# Exploring a minibinder's interface with a bacterial YbjN domain protein

The target was a bacterial YbjN domain-containing protein. Its binding site combined an extended N-terminal loop, the helix that follows it and a neighboring pair of strands.

Target sequence: MFGLKETDPRVGRALSQLEVRYEITSNGDYKVIFDLGNGRSQVGFITSRTFEFAESELREVYSIGLRSFGPFNVNVANALLEYNEQLKIGAWGVVKDAQDNYLAILTAKVAANLSGQDLMSVIAAVLKSADEVERELGIGDVF

The starting minibinder, 78 residues long: MPKYYLFEFGSDYGIAAQVDEDNGELTFALLDKNGDPIAAMVFEDVEDVDVNSPEFKEHLEEFKKDAKEFIEKYKKKQ

This is the structural model for those sequences.
């Protein structure tokens, strides 16, 4: 569908109750920006779309950590997989966007009605972890 | 920073317009009676985001047309 997109008011209400400012994206998703200190910020997203798994309704919280015009080299790809071993929530994955850019995205799948401090904790964990990968892999000479 | 404008839309809904001058983006959200967003539309590459401009008014009217159709479906779900 082109144009108007449905949004899920459960996310808007949960963010408002946490006093978290948000914007709505062209896909109907929620965009948030967290200030991480020292002039650093990180963008995250909460999807409006949900999916079923067993008898649970789930949605995604995600953040982009890296962008590349071509495939990531093997050292970067292995580093992302090694980060997955350390994560308490979520997982790094790699996708290709419509312009053939490669994106490393940290995604956590949560209950669709998650709210309160549990939601805040997930958002913070995703954004802080994505920022860490950007700092460690995006500007360093690790590879 | 984005600027926000609020408009009434019938007796049970509202419209929030978010203007991002730096990126040339104009976002309209349809609000339910609790003020929560239930639908949205983003216009990109908008040259004149002034709320009084013809371009803004044209986009607002386009959004209102789509919102009326959305509301008809949304009411059936209620």
């Amino acid at each position: 569908m082109f144009g108007l997109k449905e949004t899920d008011p459960r996310v808007g209400r949960a963010l408002s109750q946490l006093e978290v400012r948000y914007e709505i994206t062209s896909n109907g998703d929620y965009k948030v920006i967290f200030d991480l200190g020292n002039g650093r910020s990180q963008v995250g997203f909460i999807t409006s779309r949900t999916f079923e798994f067993a008898e649970s309704e789930l949605r995604e919280v995600y953040s982009i950590g890296l962008r590349s015009f071509g495939p990531f080299n093997v050292n970067v790809a292995n580093a992302l997989l090694e980060y997955n071993e350390q994560l308490k929530i979520g997982a790094w994955g790699v996708v290709k966007d419509a312009q053939d850019n490669y994106l490393a995205i940290l995604t956590a799948k949560v209950a669709a009605n998650l709210s309160g401090q549990d939601l805040m904790s997930v958002i913070a964990a995703v954004l802080k972890s994505a920022d860490e990968v950007e700092r460690e892999l995006g500007i360093g000479d690790v590879f | 920073m984005p600027k926000y404008y609020l408009f009434e839309f019938g007796s049970d809904y509202g419209i929030a317009a978010q203007v991002d001058e730096d990126n040339g983006e104009l976002t309209f959200a349809l609000l339910d009676k609790n003020g929560d967003p239930i639908a949205a539309m983003v216009f990109e590459d908008v040259e004149d985001v002034d709320v009084n401009s013809p371009e803004f008014k044209e986009h607002l009217e386009e959004f209102k047309k789509d919102a009326k159709e959305f509301i008809e479906k949304y009411k059936k779900k209620q």

At the start, the binder's fourth strand paired with the target's loop, with backbone hydrogen bonds from I38 to target T7 and from A40 to target K5. The binder loop before that strand met target P9, R13, Y22 and Y30, while the binder's helix lay against target L4 and E6.

Each variant was made from, and compared with, the best design so far, called the template. All structures and effects on binding were computed, and none has been tested experimentally.

## 1. P to N at position 37

Substituting N for P at position 37 gave a much poorer predicted binder. This loop proline had rested against target Y22 and Y30, with its backbone hydrogen-bonded to T7. The variant had no reliable bound arrangement, perhaps because asparagine lacks proline's rigid, nonpolar ring.

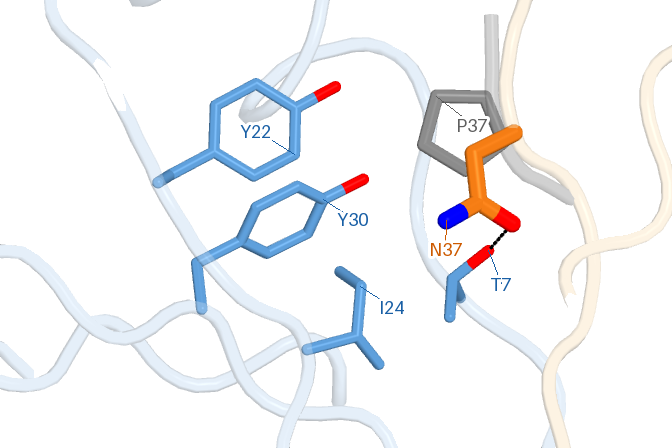
P to N at position 37 near target T7, Y22, I24 and Y30, with the old side chain gray, the new one orange and target residues blue. Dashes in these pictures mark polar contacts in a single prediction; a bond that most other predictions lack is treated as absent in the text.

## 2. A to E at position 67

A to E at position 67 was expected to reduce affinity sharply. The alanine, in the binder's helix, had only grazed target L4. With glutamate the placement became uncertain, possibly because a larger, charged group fitted badly beside that leucine.

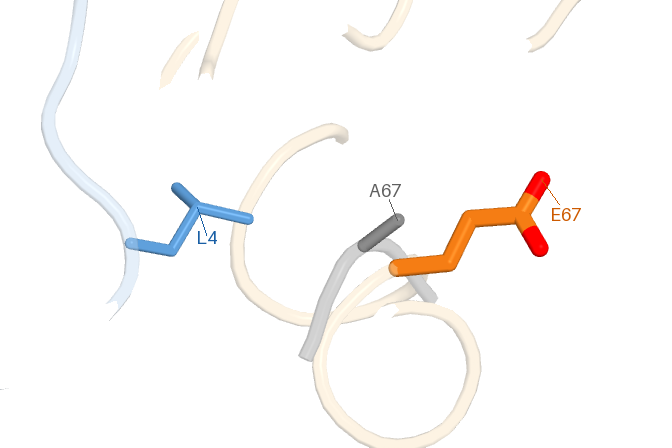
A to E at position 67, overlaid on the template's pose beside target L4.

## 3. F to Y at position 70

With F to Y at position 70, predicted affinity fell steeply. The phenylalanine had reached from the binder's helix to target L4 and E6. Tyrosine adds just a hydroxyl, yet no convincing complex emerged, suggesting little tolerance for a polar tip here.

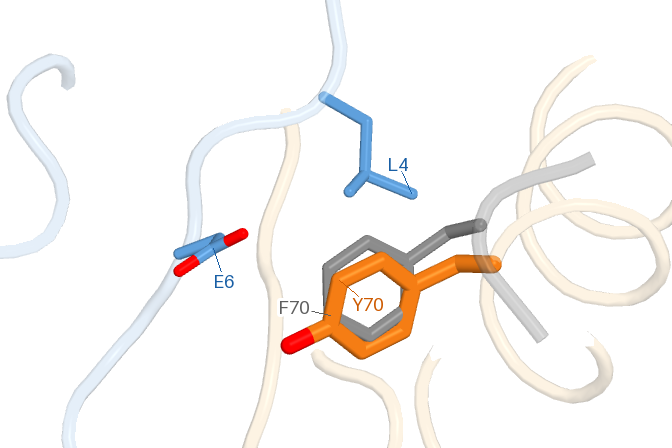
F to Y at position 70, with target L4 and E6.

## 4. A to Q at position 39

A to Q at position 39 made a far poorer predicted binder. Within the pairing strand, alanine had touched target L4 and made a backbone hydrogen bond to T7. The variant could not be placed reliably, and glutamine may have been too long to fit.

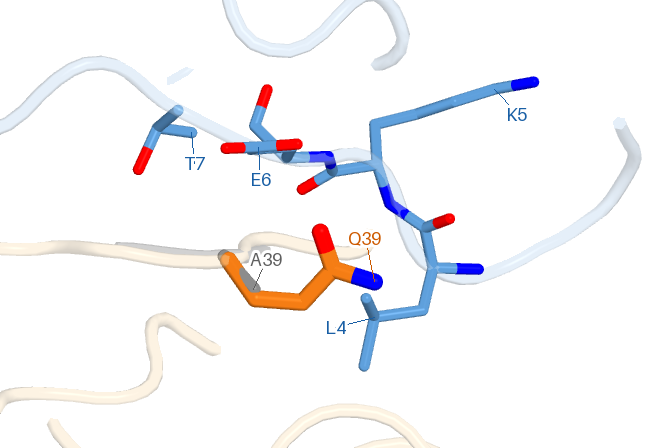
A to Q at position 39, overlaid on the template's pose near target L4, K5, E6 and T7.

## 5. D to E at position 36

D to E at position 36 was expected to reduce affinity greatly. This loop aspartate had lain against target P9 and formed a salt bridge with R13. Glutamate preserved the charge but left the binding mode unresolved, so side-chain length probably mattered too.

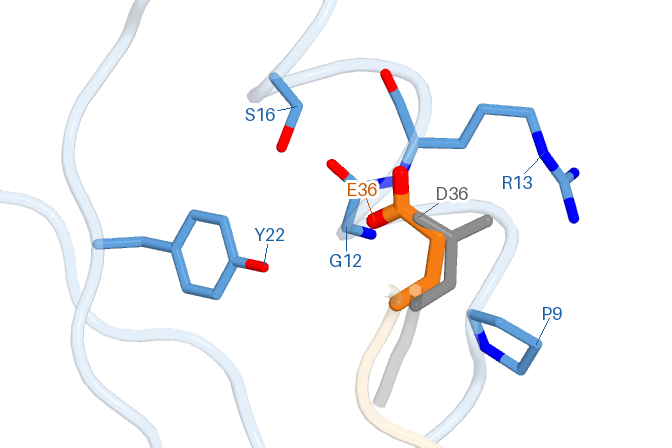
D to E at position 36, with target P9, G12, R13, S16 and Y22.

## 6. P to I at position 37

P to I at position 37 yielded a poorer predicted binder. Isoleucine kept the backbone hydrogen bond to target T7 and leaned on that residue, but gave up proline's contacts with Y22 and Y30. A branched hydrophobic group apparently could not stand in for the ring.

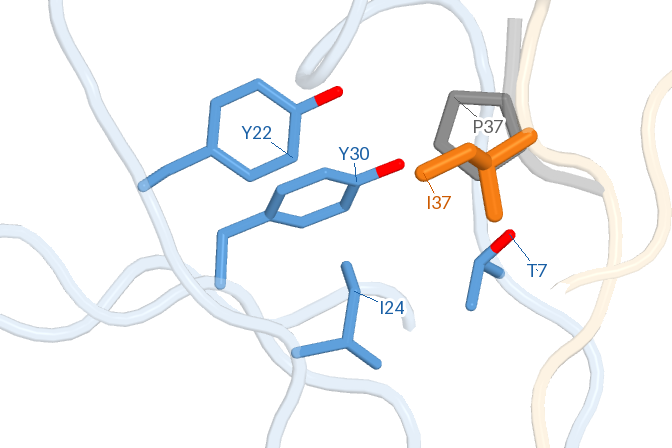
P to I at position 37 among target T7, Y22, I24 and Y30.

## 7. P to L at position 37

Predicted affinity dropped sharply with P to L at position 37. Where proline had fitted against the target's tyrosines, leucine gave no dependable pose. Nonpolar character alone again seemed insufficient.

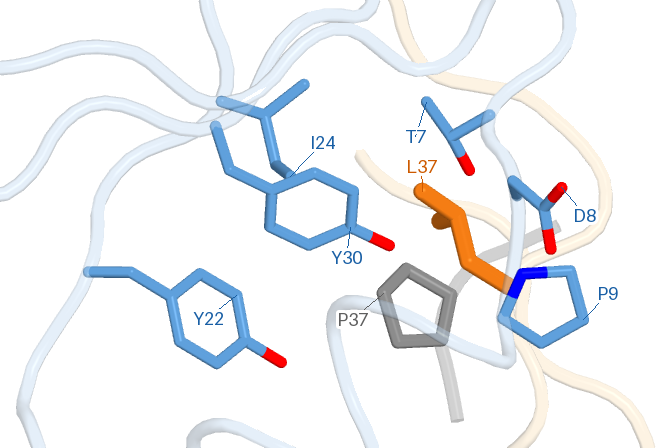
P to L at position 37, overlaid on the template's pose near target T7, P9, Y22 and Y30.

## 8. M to Q at position 41

M to Q at position 41 was expected to reduce affinity. Glutamine retained this strand position's packing against target G3 and L4 and added a hydrogen bond to the F2 backbone, while binder F43 gained contact with target M1. Those gains do not explain the decline, although placing a polar amide near L4 may have carried a cost.

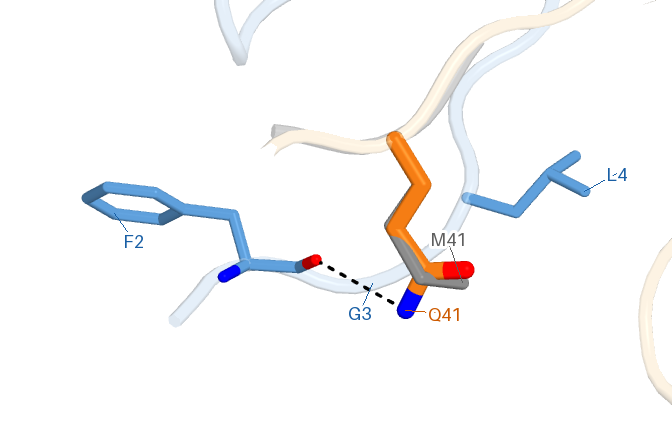
M to Q at position 41, with target F2, G3 and L4.

## 9. F to K at position 70

F to K at position 70 produced a much poorer predicted binder. Lysine could in principle pair with target E6, but no trustworthy complex was found. As with tyrosine, the result suggested that target L4 preferred phenylalanine's wholly nonpolar ring.

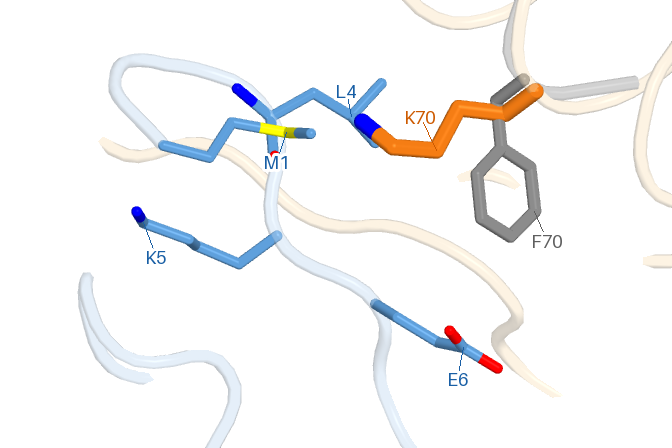
F to K at position 70, overlaid on the template's pose near target M1, L4, K5 and E6.

## 10. A to F at position 39

A to F at position 39 was expected to weaken binding greatly. Alanine's methyl group had nestled against target L4, whereas phenylalanine left the pose uncertain. With polar and nonpolar replacements both faring badly, size was the likelier problem.

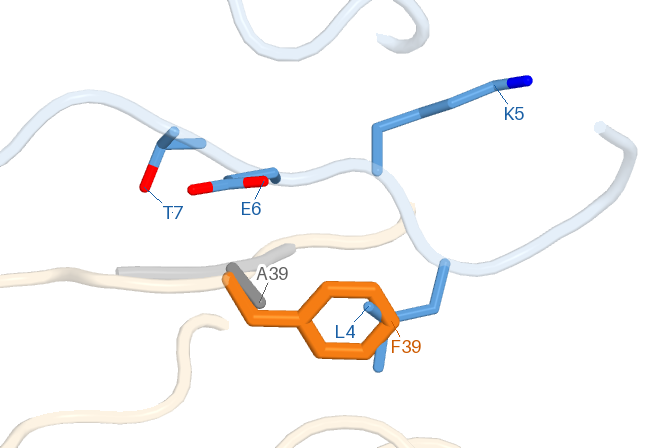
A to F at position 39, overlaid on the template's pose along target L4 to T7.

## 11. I to M at position 38

I to M at position 38 resulted in a poorer predicted binder. Backbone hydrogen bonding to target T7 survived, but packing against P9 disappeared. Isoleucine's branched shape, which favors strands, probably met that proline better than flexible methionine did.

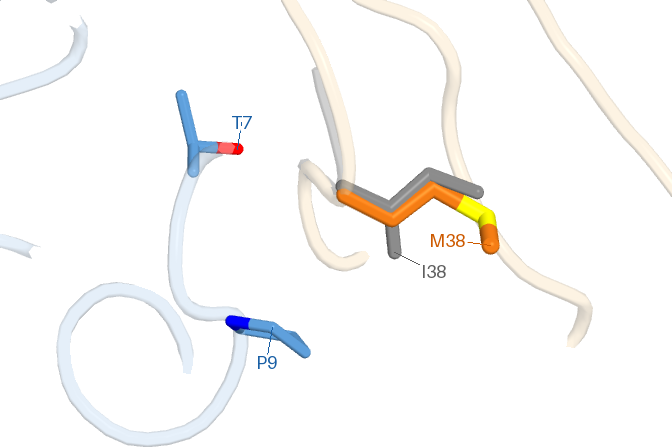
I to M at position 38 beside target T7 and P9.

## 12. P to A at position 37

P to A at position 37 was expected to reduce affinity markedly, and the binder had no well-defined placement. Alanine offers less surface to target Y22 and Y30 and restrains the backbone less than proline, and either difference could have mattered.

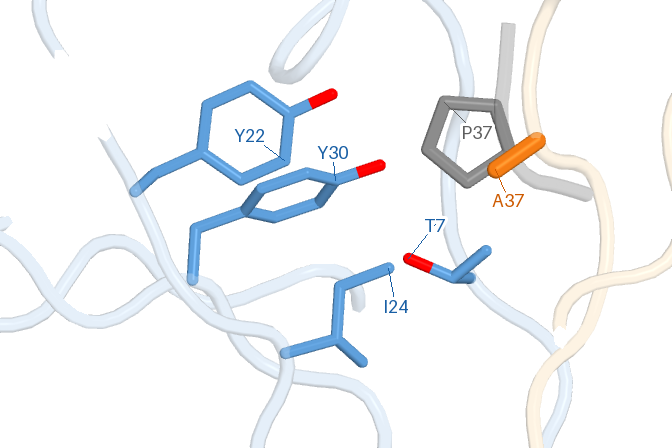
P to A at position 37, with target T7, Y22, I24 and Y30.

## 13. A to Y at position 39

A to Y at position 39 gave a far poorer predicted binder. Like glutamine and phenylalanine, tyrosine left no credible pose, reinforcing the inference that the strand needed a small residue to approach target L4 and T7.

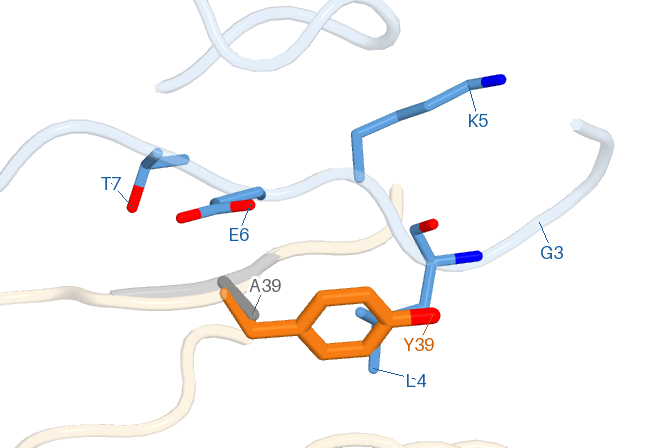
A to Y at position 39, overlaid on the template's pose along target G3 to T7.

## 14. D to W at position 36

D to W at position 36 lowered predicted affinity. Tryptophan spread along the target's helix, touching G12 and S16 as well as P9 and R13, but the salt bridge to R13 was gone. The broader packing apparently did not make up for it.

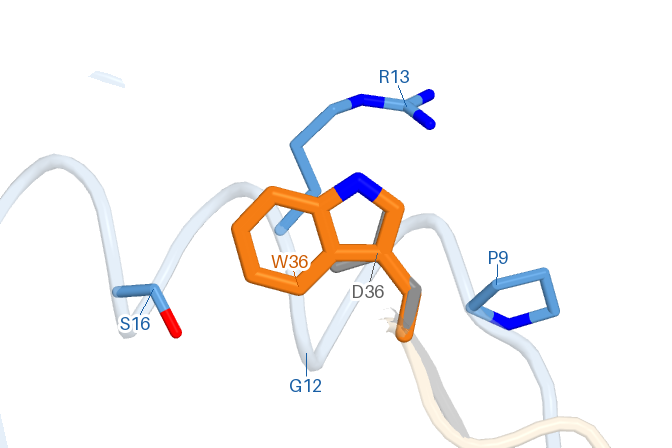
D to W at position 36 beside target P9, G12, R13 and S16.

## 15. D to Y at position 20

D to Y at position 20 was expected to enhance affinity. Aspartate, on the binder's second strand, had made no lasting target contact, whereas tyrosine lay against target E23 and hydrogen-bonded to it. Binder P2 also met E23, and binder Y4 and Q18 gained hydrogen bonds to the backbones of target Y22 and I24, respectively.

Replacing a negative charge near E23 with a longer hydrogen-bond donor may have let this part of the binder settle closer. The variant became the template.

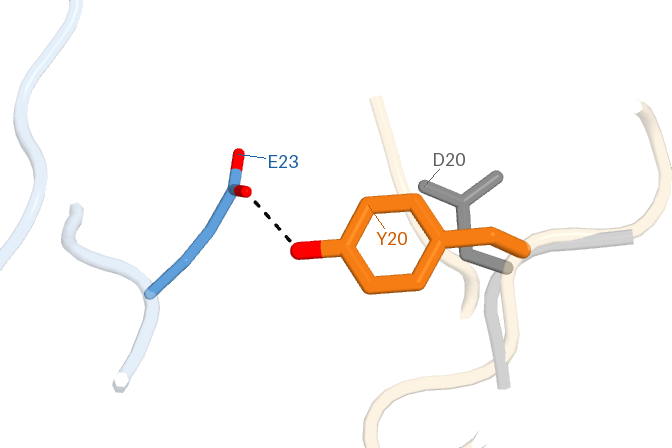
D to Y at position 20, with target E23.

## 16. K to R at position 77

K to R at position 77 made a better predicted binder. Both residues formed a salt bridge from the binder's helix to target E6, but arginine's broad guanidinium group may have engaged the carboxylate more favorably. Binder M1 also gained contact with target R21. R77 joined Y20 in the template.

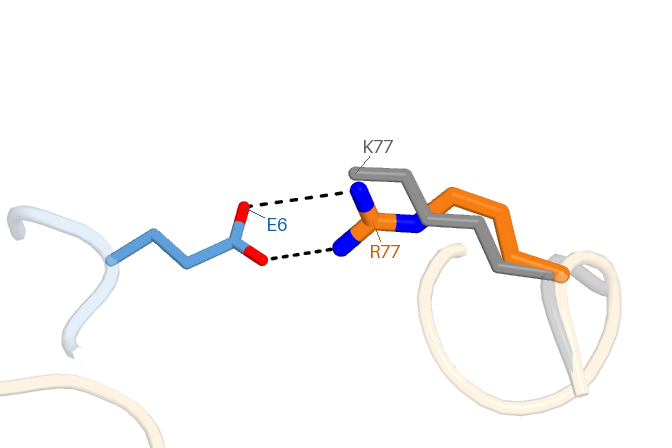
K to R at position 77, with target E6.

## 17. D to K at position 36

D to K at position 36 was expected to reduce affinity severely. Lysine touched target P9, G12 and R13, but replaced the salt bridge with a presumably repulsive pairing of positive charges. Binder N34 and P37 lost their backbone hydrogen bonds to target R13 and T7, respectively, although P37 now packed against T7. Binder Y20 also lost its packing with target E23.

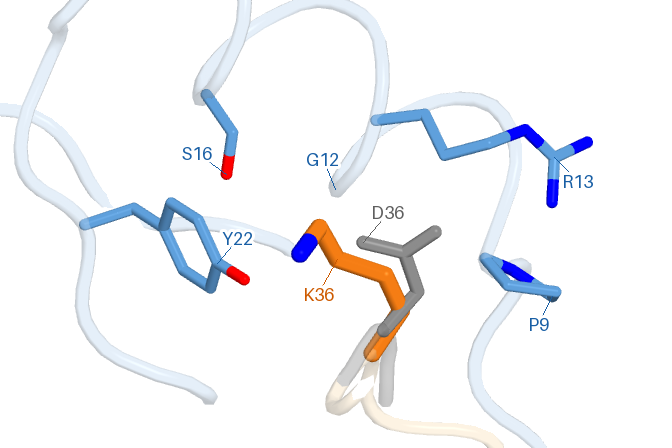
D to K at position 36 near target P9, G12, R13, S16 and Y22.

## 18. Y to F at position 20

Y to F at position 20 left predicted affinity essentially unchanged. The ring still rested on target E23 without the hydrogen bond, while the contacts that binder P2, Y4 and Q18 had gained alongside Y20 disappeared. Tyrosine's benefit therefore probably came more from its ring, or from removing aspartate, than from its hydroxyl. The template kept Y20.

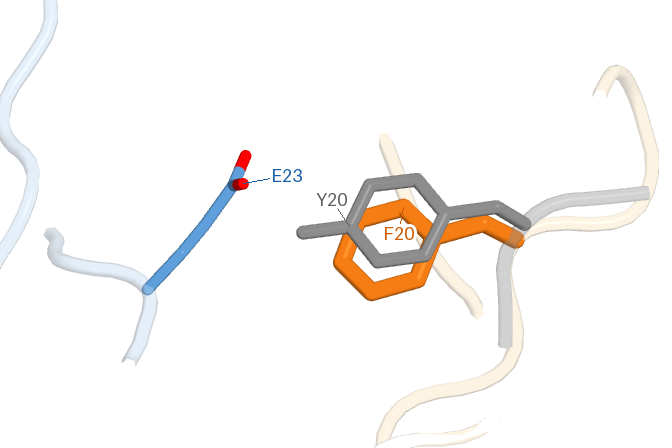
Y to F at position 20 beside target E23.

## 19. Y to F at position 4

Y to F at position 4 was expected to enhance affinity. Tyrosine, on the binder's first strand, had hydrogen-bonded to the backbone of target Y22, while phenylalanine only brushed Y22 and E23. Binder P37 gained packing against target T7, but P37 and I38 each lost a hydrogen bond to it, and binder M1 left target R21. The backbone pairing between I38 and T7 remained.

These contacts do not readily explain the improvement. The substitution was carried forward.

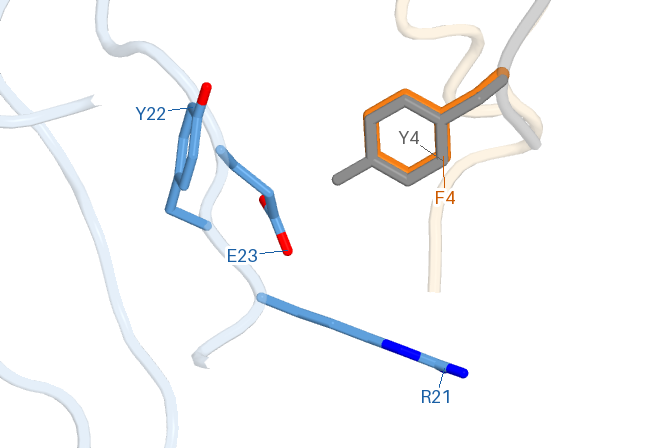
Y to F at position 4 near target R21, Y22 and E23.

## The final design

The best design combined D to Y at position 20, K to R at position 77 and Y to F at position 4. It was a far better predicted binder than the starting design, with a confidently modeled interface.

Final sequence: MPKFYLFEFGSDYGIAAQVYEDNGELTFALLDKNGDPIAAMVFEDVEDVDVNSPEFKEHLEEFKKDAKEFIEKYKKRQ

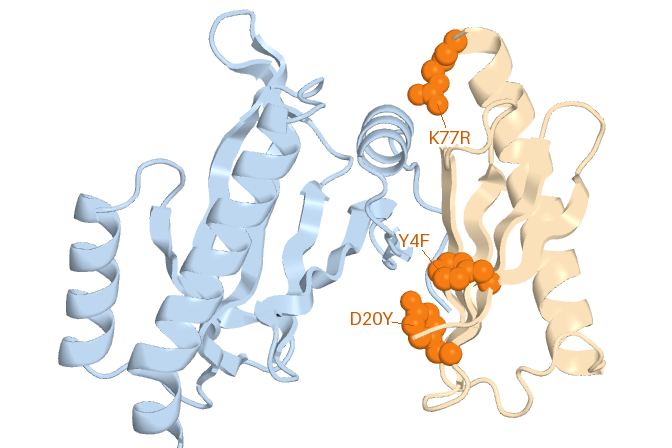
The final complex, with the target pale blue, the binder pale orange and the substituted side chains as orange spheres.

## What this target wants from a binder

The predictions favored a binder strand paired with target K5 and T7, supported by closely fitting side chains. These were proline at 37 against target Y22 and Y30, isoleucine at 38 against P9, and a short, acidic aspartate at 36 for R13. Around target L4, they preferred small alanines at 39 and 67, with nonpolar methionine at 41 and phenylalanine at 70.

The predicted gains lay around this core: an aromatic ring at binder position 20 against target E23, arginine at 77 opposite target E6, and phenylalanine over tyrosine at 4. The models argued against replacing the proline, adding bulk at 39, introducing polar groups near target L4, or changing the length or charge of residue 36. Extra contacts alone did not ensure higher predicted affinity.